# Mutating a nanobody against a RelE/ParE family toxin

A phenylalanine just before the C-terminus was the most distinctive residue of the site, presenting an aromatic ring on the target's tail. The target was a type II toxin-antitoxin system RelE/ParE family toxin from Actinomycetes, and the binder was a nanobody. All structures and outcomes here were computed predictions, untested by experiment.

Target sequence: MADVRFDSEPYVVYTELEKRVSSDLLAGIDDALDLLEEDPGDARVRRRSFRDGLWGIPVRDRIDDWLIVWEFHDTMPDAVVIRYLGTDPFA

Starting nanobody: QVQLVESGGGLVQAGGSLRLSCAASGRTSSIKVVGWFRQAPGKERESVAAIMFILGLTHYADSVKGRFTISRDNSKNTVYLQMNSLKPEDTAVYYCAAKEEVGGNREESYDYWGQGTQVTVSS

Predicted complex (target, then binder):
């Protein structure tokens, strides 16, 4: 299992989603993060590649699709870092 | 207010290369995404490539993947489009566009547009 960490900005986005009434979007994000925690090598958490080692997980939403961008931590091989969580800038 | 100026267009033979530049001026610190669009005669304008500044994330149309590269000079408020292995089908007016908010890649989401630069690829 991987240790899932957040940069400051995606963490704020995530916690704001948690404060709202439960949504299909938050459920989809949580499912993606659970897959990432279970196995960062899973193809479902590597759906997009932006550069070597920087991966994207698309998450469907009724209004605008979202994107999770992650990579392995620089120095902690069992940790991954969420670098971006928000609407998909390319969809 | 932001102004965008494209340069680097011209005439090139098929198989050749060009590098387009998009220089931004004004209140550029608010820009989050820059995209390149193109419009060929009789066709709708289409997205070619885009870059999100915060992470350097890039996206390309399928028709240009592996041939075109978008990049940014972080110190100079300039975004480049390197176009290699050019084909006559790449002939179009190329526009750079910028937006202040992340989200969407449709042309309607872009706040600022350049005047365009002509690229002509001859057989």
């Amino acid at each position: 299992m991987a240790d899932v960490r957040f940069d400051s900005e995606p963490y704020v986005v995530y916690t704001e989603l948690e404060k709202r009434v439960s949504s299909d979007l938050l459920a989809g994000i949580d499912d993606a993060l659970d897959l990432l925690e279970e196995d960062p090598g899973d193809a479902r958490v590597r759906r997009r590649s932006f550069r070597d080692g920087l991966w994207g997980i698309p998450v469907r939403d009724r209004i605008d699709d979202w994107l999770i961008v992650w990579e392995f931590h620089d120095t902690m091989p069992d940790a991954v870092v969420i670098r971006y969580l928000g609407t998909d800038p390319f969809a | 207010q932001v102004q965008l100026v494209e340069s680097g267009g011209g005439l090139v033979q098929a198989g050749g290369s060009l590098r387009l530049s998009c220089a931004a001026s004004g209140r550029t610190s608010s820009i989050k995404v820059v995209g390149w669009f193109r419009q060929a005669p009789g066709k709708e304008r289409e997205s070619v490539a885009a870059i999100m500044f915060i992470l350097g994330l890039t996206h390309y149309a399928d028709s240009v993947k592996g041939r075109f590269t978008i990049s940014r000079d972080n110190s100079k408020n300039t975004v480049y489009l390197q176009m290699n292995s050019l084909k006559p089908e790449d002939t179009a007016v190329y526009y750079c566009a910028a937006k202040e908010e992340v989200g969407g890649n449709r042309e309607e989401s872009y706040d600022y547009w350049g005047q365009g630069t002509q690229v002509t690829v001859s057989s």

Residues are numbered sequentially along each chain, not by an antibody scheme. In the starting model, the binder's CDR2 loop set Ala50, Leu57 and His59 against that phenylalanine, target Phe90. Binder Met52 and Val102 lay on target Tyr84 and Pro89, while the CDR3 backbone hydrogen-bonded to target Asp88 and Ala91. Each variant was made from the current lead, the best design up to that point.

1. The CDR3 mutation p.Gly103Arg brought a predicted gain and became the current lead. Glycine had only grazed target Thr87, Asp88 and Pro89, whereas arginine formed a salt bridge with target Asp64. Its long, positive side chain probably helped by reaching a carboxylate that glycine could not.

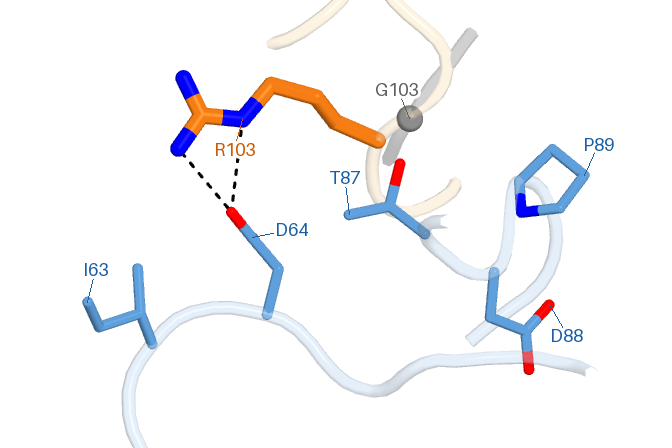
The mutation p.Gly103Arg near target Asp64, Thr87, Asp88 and Pro89, with the old residue gray, the new orange and the target blue. These views use one predicted model apiece and draw its polar contacts as dashes; some don't hold up in repeat predictions, and the text doesn't count them.

2. In CDR2, p.Leu55Gly was predicted to diminish binding sharply. Leucine had rested against target Val69 and Arg83, with its backbone hydrogen-bonded to target Arg51. The variant could not be placed reliably on the target, perhaps because glycine both removed nonpolar surface and loosened the loop.

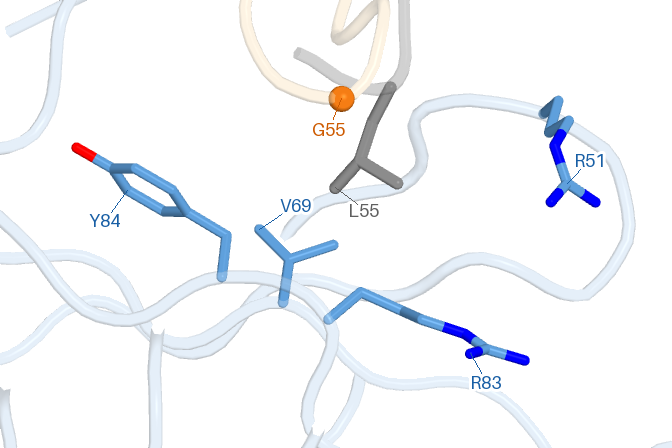
The site of p.Leu55Gly, with target Arg51, Val69 and Arg83.

3. A large predicted loss followed p.Leu57Tyr, also in CDR2. Leucine had nestled among target Phe50, Val69 and Phe90, and no dependable complex emerged with tyrosine. That hydrophobic patch may have had no room for a longer, rigid side chain tipped with a hydroxyl.

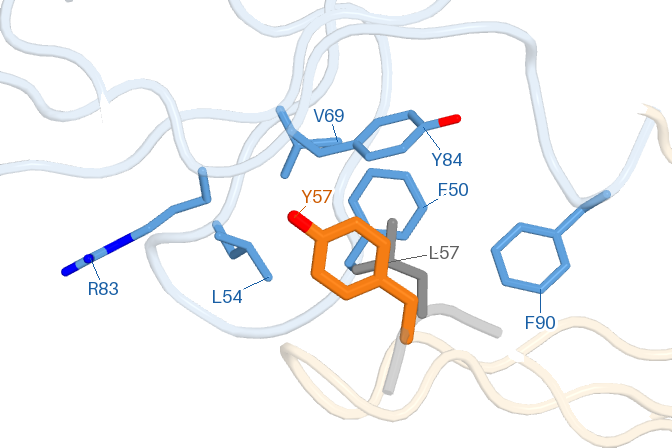
Target Phe50, Val69 and Phe90 around p.Leu57Tyr.

4. The CDR3 variant p.Gly104Ile was predicted to bind far more weakly. Glycine had lightly touched target Asp88, Pro89 and Ala91, but the variant's placement was uncertain. Isoleucine branches right beside the backbone, so it plausibly crowded the target's tail or restricted the loop's shape.

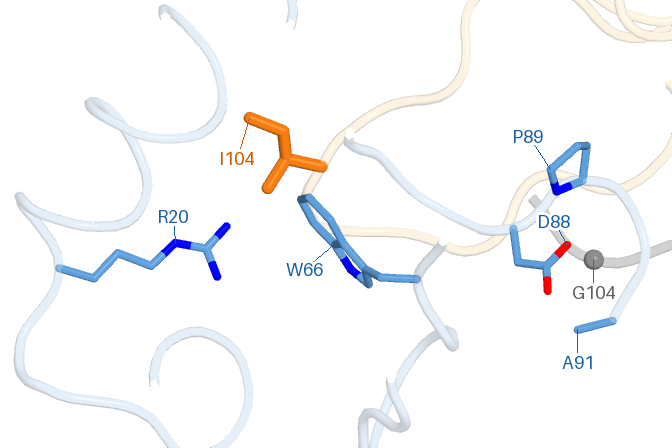
The p.Gly104Ile variant laid onto the earlier design's pose, beside target Asp88, Pro89 and Ala91.

5. Back in CDR2, p.Leu55Ile was predicted to be damaging. Isoleucine still met target Arg83 but lacked leucine's contact with target Val69 and the backbone hydrogen bond to target Arg51. Since the two side chains are isomers, shape seemed to matter here as well as hydrophobicity.

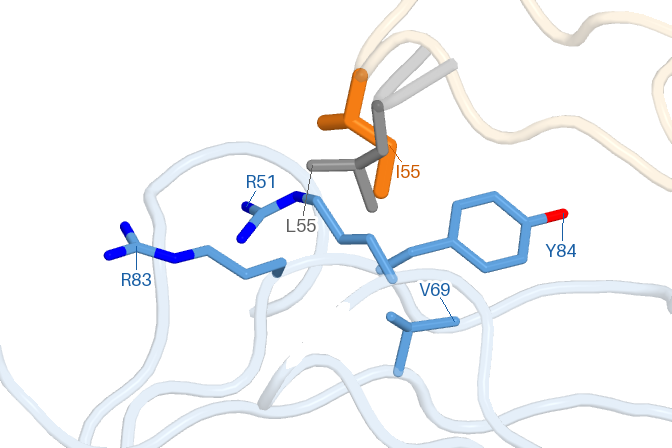
A view of p.Leu55Ile with target Arg51, Val69 and Arg83.

6. With p.Thr58Tyr in CDR2, the nanobody was predicted to bind more weakly. Threonine had only brushed target Phe50 and Phe90, while tyrosine hydrogen-bonded to the backbone of Phe50. The contacts did not explain the loss, a reminder that an added hydrogen bond need not improve a design.

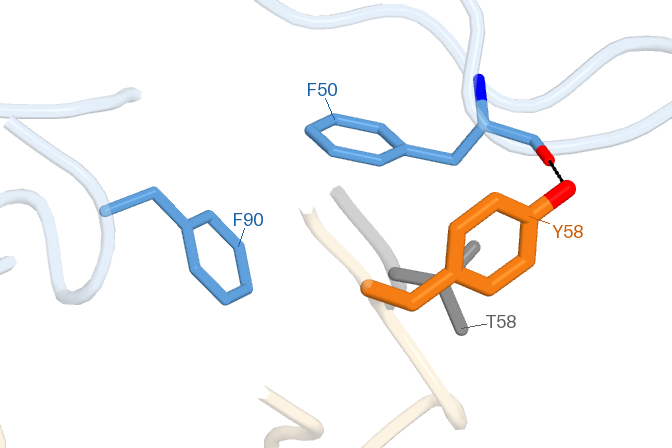
Target Phe50 and Phe90 beside p.Thr58Tyr.

7. The CDR3 mutation p.Arg103Leu produced a predicted loss. The salt bridge to target Asp64 gave way to a glancing contact with target Thr87, and binder Val102 shifted from target Pro89 to Tyr84. Losing the charge pair was the likeliest cause, as leucine offers nothing comparable to a carboxylate.

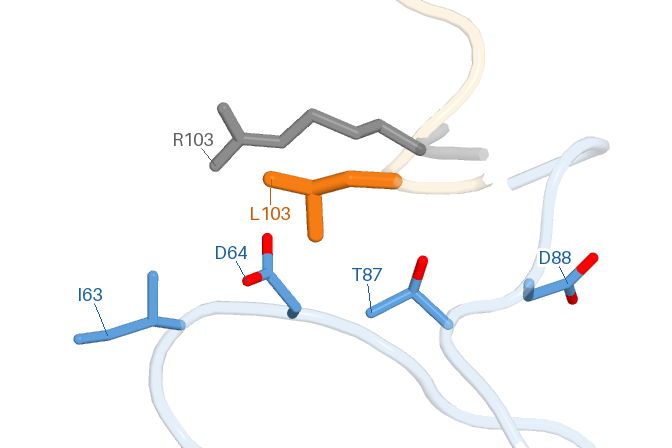
The site of p.Arg103Leu, with target Asp64 and Thr87.

8. At the same position, p.Arg103Trp was predicted to be severely damaging. No trustworthy arrangement of the two proteins was found. Tryptophan could not replace arginine's salt bridge to target Asp64, and its rigid bulk may explain why it fared worse than leucine.

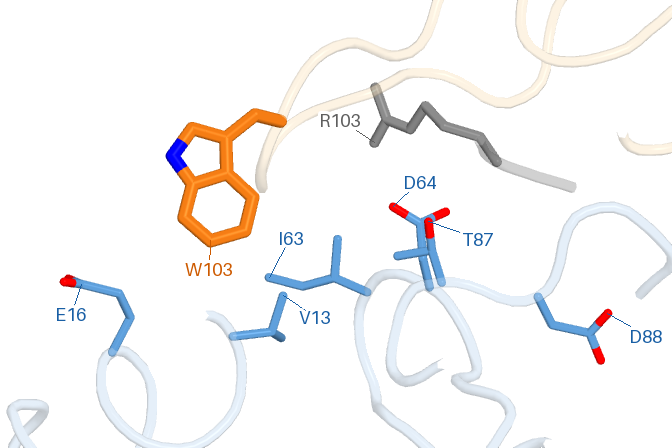
The p.Arg103Trp variant overlaid on the earlier design's pose, near target Ile63, Asp64 and Thr87.

9. Next door, p.Val102Phe led to a large predicted loss. Valine had leaned on target Pro89 while its backbone hydrogen-bonded to target Thr87. The variant had no reliable placement, but with the backbone lying that close to the target, a phenyl ring was probably too large.

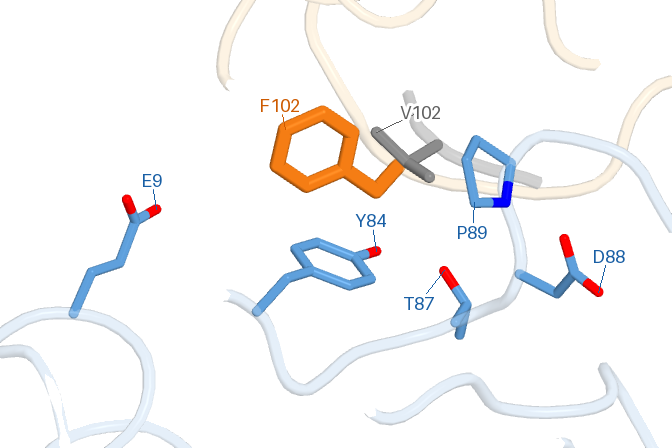
Target Tyr84, Thr87 and Pro89 around p.Val102Phe.

10. Further along CDR3, p.Asn105Trp was predicted to diminish binding greatly. Asparagine had lain against target Phe90, and tryptophan left the complex poorly defined. An aromatic neighbour can invite stacking, but this position appeared to suit a small polar residue better.

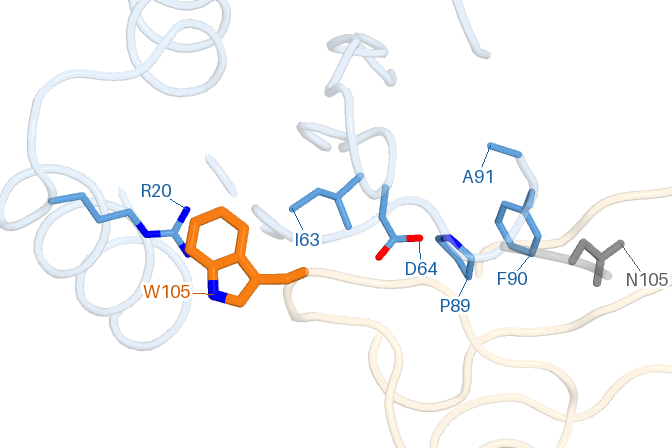
The p.Asn105Trp variant superimposed on the earlier design's pose, with target Pro89, Phe90 and Ala91.

11. In CDR2, p.Met52Leu was predicted to be tolerated, with essentially no change. Leucine covered target Tyr84 and Pro89 as methionine had, suggesting that either medium-sized nonpolar side chain could serve against those rings. The current lead kept methionine.

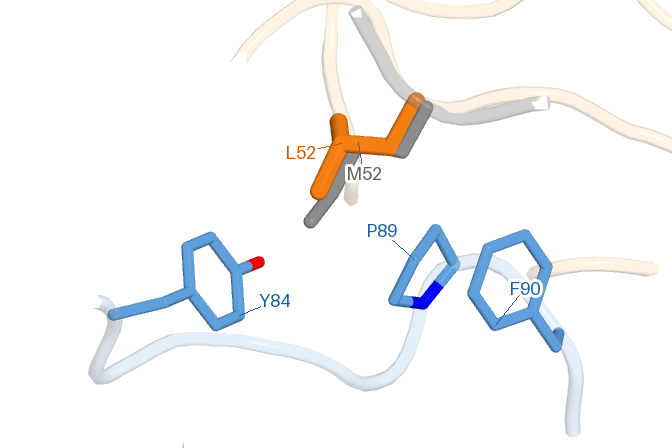
A view of p.Met52Leu with target Tyr84 and Pro89.

12. The CDR2 mutation p.His59Asp was predicted to boost binding and joined Arg103 in the current lead. Both histidine and aspartate contacted target Phe90, and binder Leu57 lost its contact with target Val69, so packing did not account for the gain. A negative charge may have suited the target's arginines at this site.

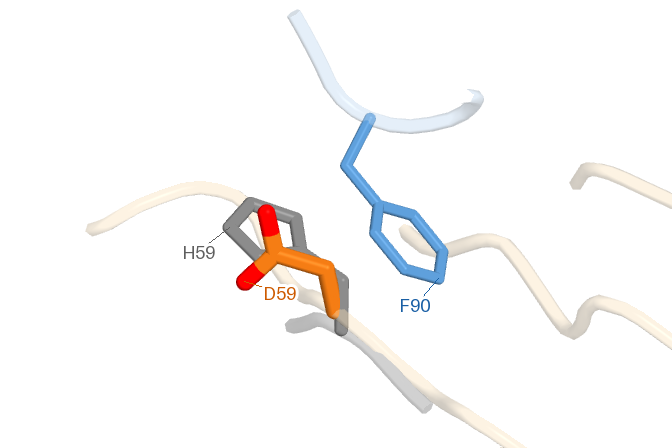
Target Phe90 beside p.His59Asp.

13. In CDR3, p.Lys99Ala was predicted to be advantageous and was carried forward. Lysine had scarcely reached target Pro89, and alanine made no consistent target contact. However, binder Gly104 recovered the backbone hydrogen bond to target Asp88 seen at the start. The benefit may have been indirect, with a smaller side chain letting the loop settle.

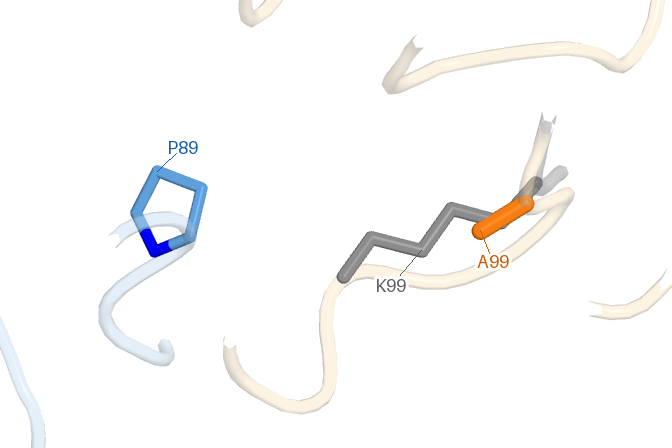
The site of p.Lys99Ala, with target Pro89.

14. The variant p.Gly104Asn was predicted to bind more tightly and became the current lead. It exchanged glycine's backbone bond to target Asp88 for a hydrogen bond to target Asp64, and binder Arg103 regained its salt bridge to Asp64, which had lapsed. Binder Val33 now touched target Pro89, and binder Asn105 paired backbone to backbone with that proline, although binder Val102 stopped packing against target Thr87. One polar anchor seemed to have reseated the surrounding interface.

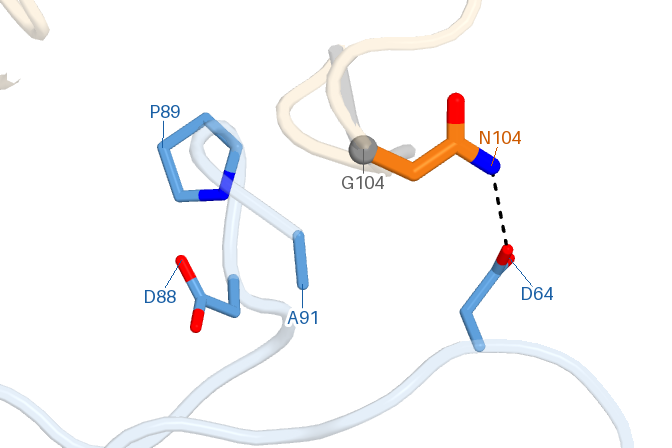
Target Asp64, Asp88, Pro89 and Ala91 around p.Gly104Asn.

15. A steep predicted loss came with p.Asn104Ile. Isoleucine's side chain could not supply the hydrogen bond to target Asp64, and no convincing complex resulted. Because it had also fared badly against glycine, its branched, nonpolar bulk was probably a problem in itself.

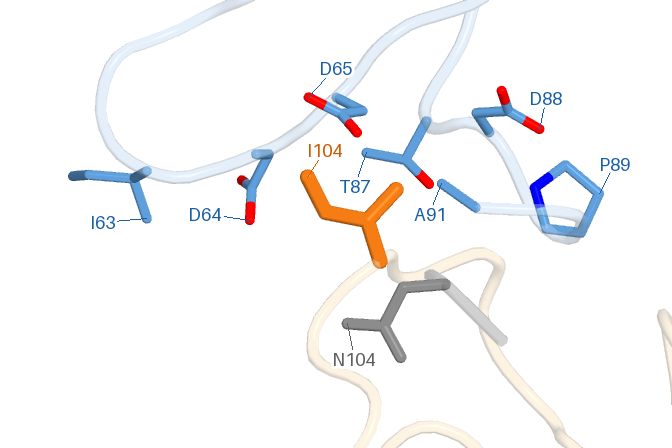
A view of p.Asn104Ile with target Asp64, Asp88 and Pro89.

16. The neighbouring mutation p.Asn105Ile was predicted to be highly damaging. Isoleucine kept the backbone pairing with target Pro89 and Ala91 and still touched target Phe90. It lost the hydrogen bond to the Phe90 backbone and the packing against Ala91, while binder Val33 parted from Pro89. The asparagine amide therefore appeared important for holding the tail.

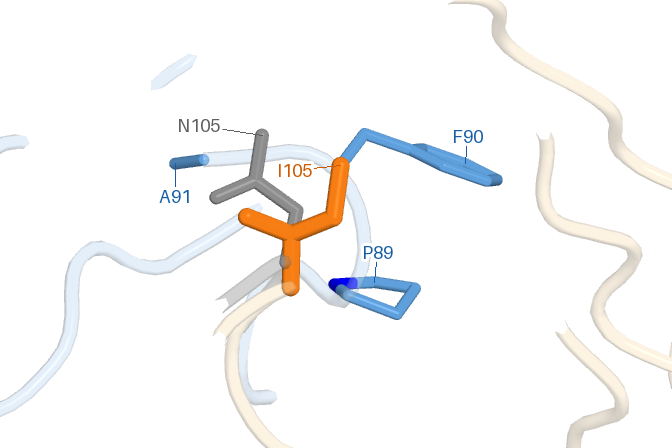
The site of p.Asn105Ile, with target Pro89, Phe90 and Ala91.

The best design overall was variant 14, carrying p.His59Asp + p.Lys99Ala + p.Gly103Arg + p.Gly104Asn. It was predicted to bind far more tightly than the starting nanobody, and its interface was modelled with confidence. In that model, binder Asp59 formed a salt bridge with target Arg48, consistent with a benefit from its charge, and binder Leu57 again touched target Val69.

Final nanobody: QVQLVESGGGLVQAGGSLRLSCAASGRTSSIKVVGWFRQAPGKERESVAAIMFILGLTDYADSVKGRFTISRDNSKNTVYLQMNSLKPEDTAVYYCAAAEEVRNNREESYDYWGQGTQVTVSS

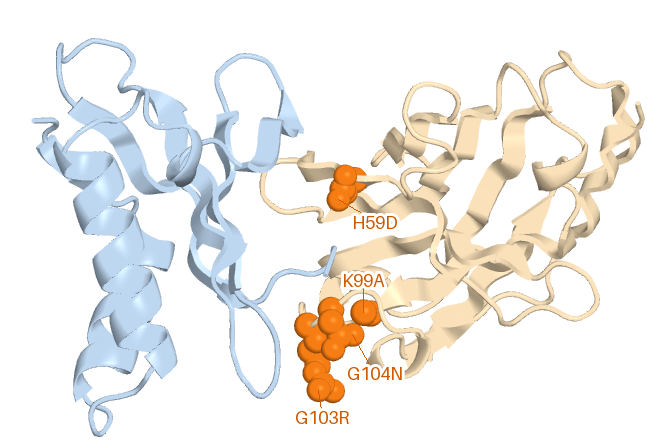
The whole final complex, with the target pale blue, the binder pale orange and the side chains that differ from the start as orange spheres.

The predictions favored a binder that met this target with a largely hydrophobic CDR2 and a polar CDR3 tip. In CDR2, leucine was preferred at position 55, against target Val69 and Arg83, and at 57, among target Phe50, Val69 and Phe90. Position 52 accepted methionine or leucine over target Tyr84 and Pro89, and 59 did better with aspartate near target Arg48.

In CDR3, they favored a small residue at 99 and a compact valine at 102, followed by arginine at 103 and asparagine at 104, both engaging target Asp64. Asparagine at 105 held the backbone of the target's tail. The binder changes to avoid were aromatic rings at 57, 58, 102, 103 and 105, isoleucine at 55, 104 and 105, glycine at 55, and loss of the positive charge at 103.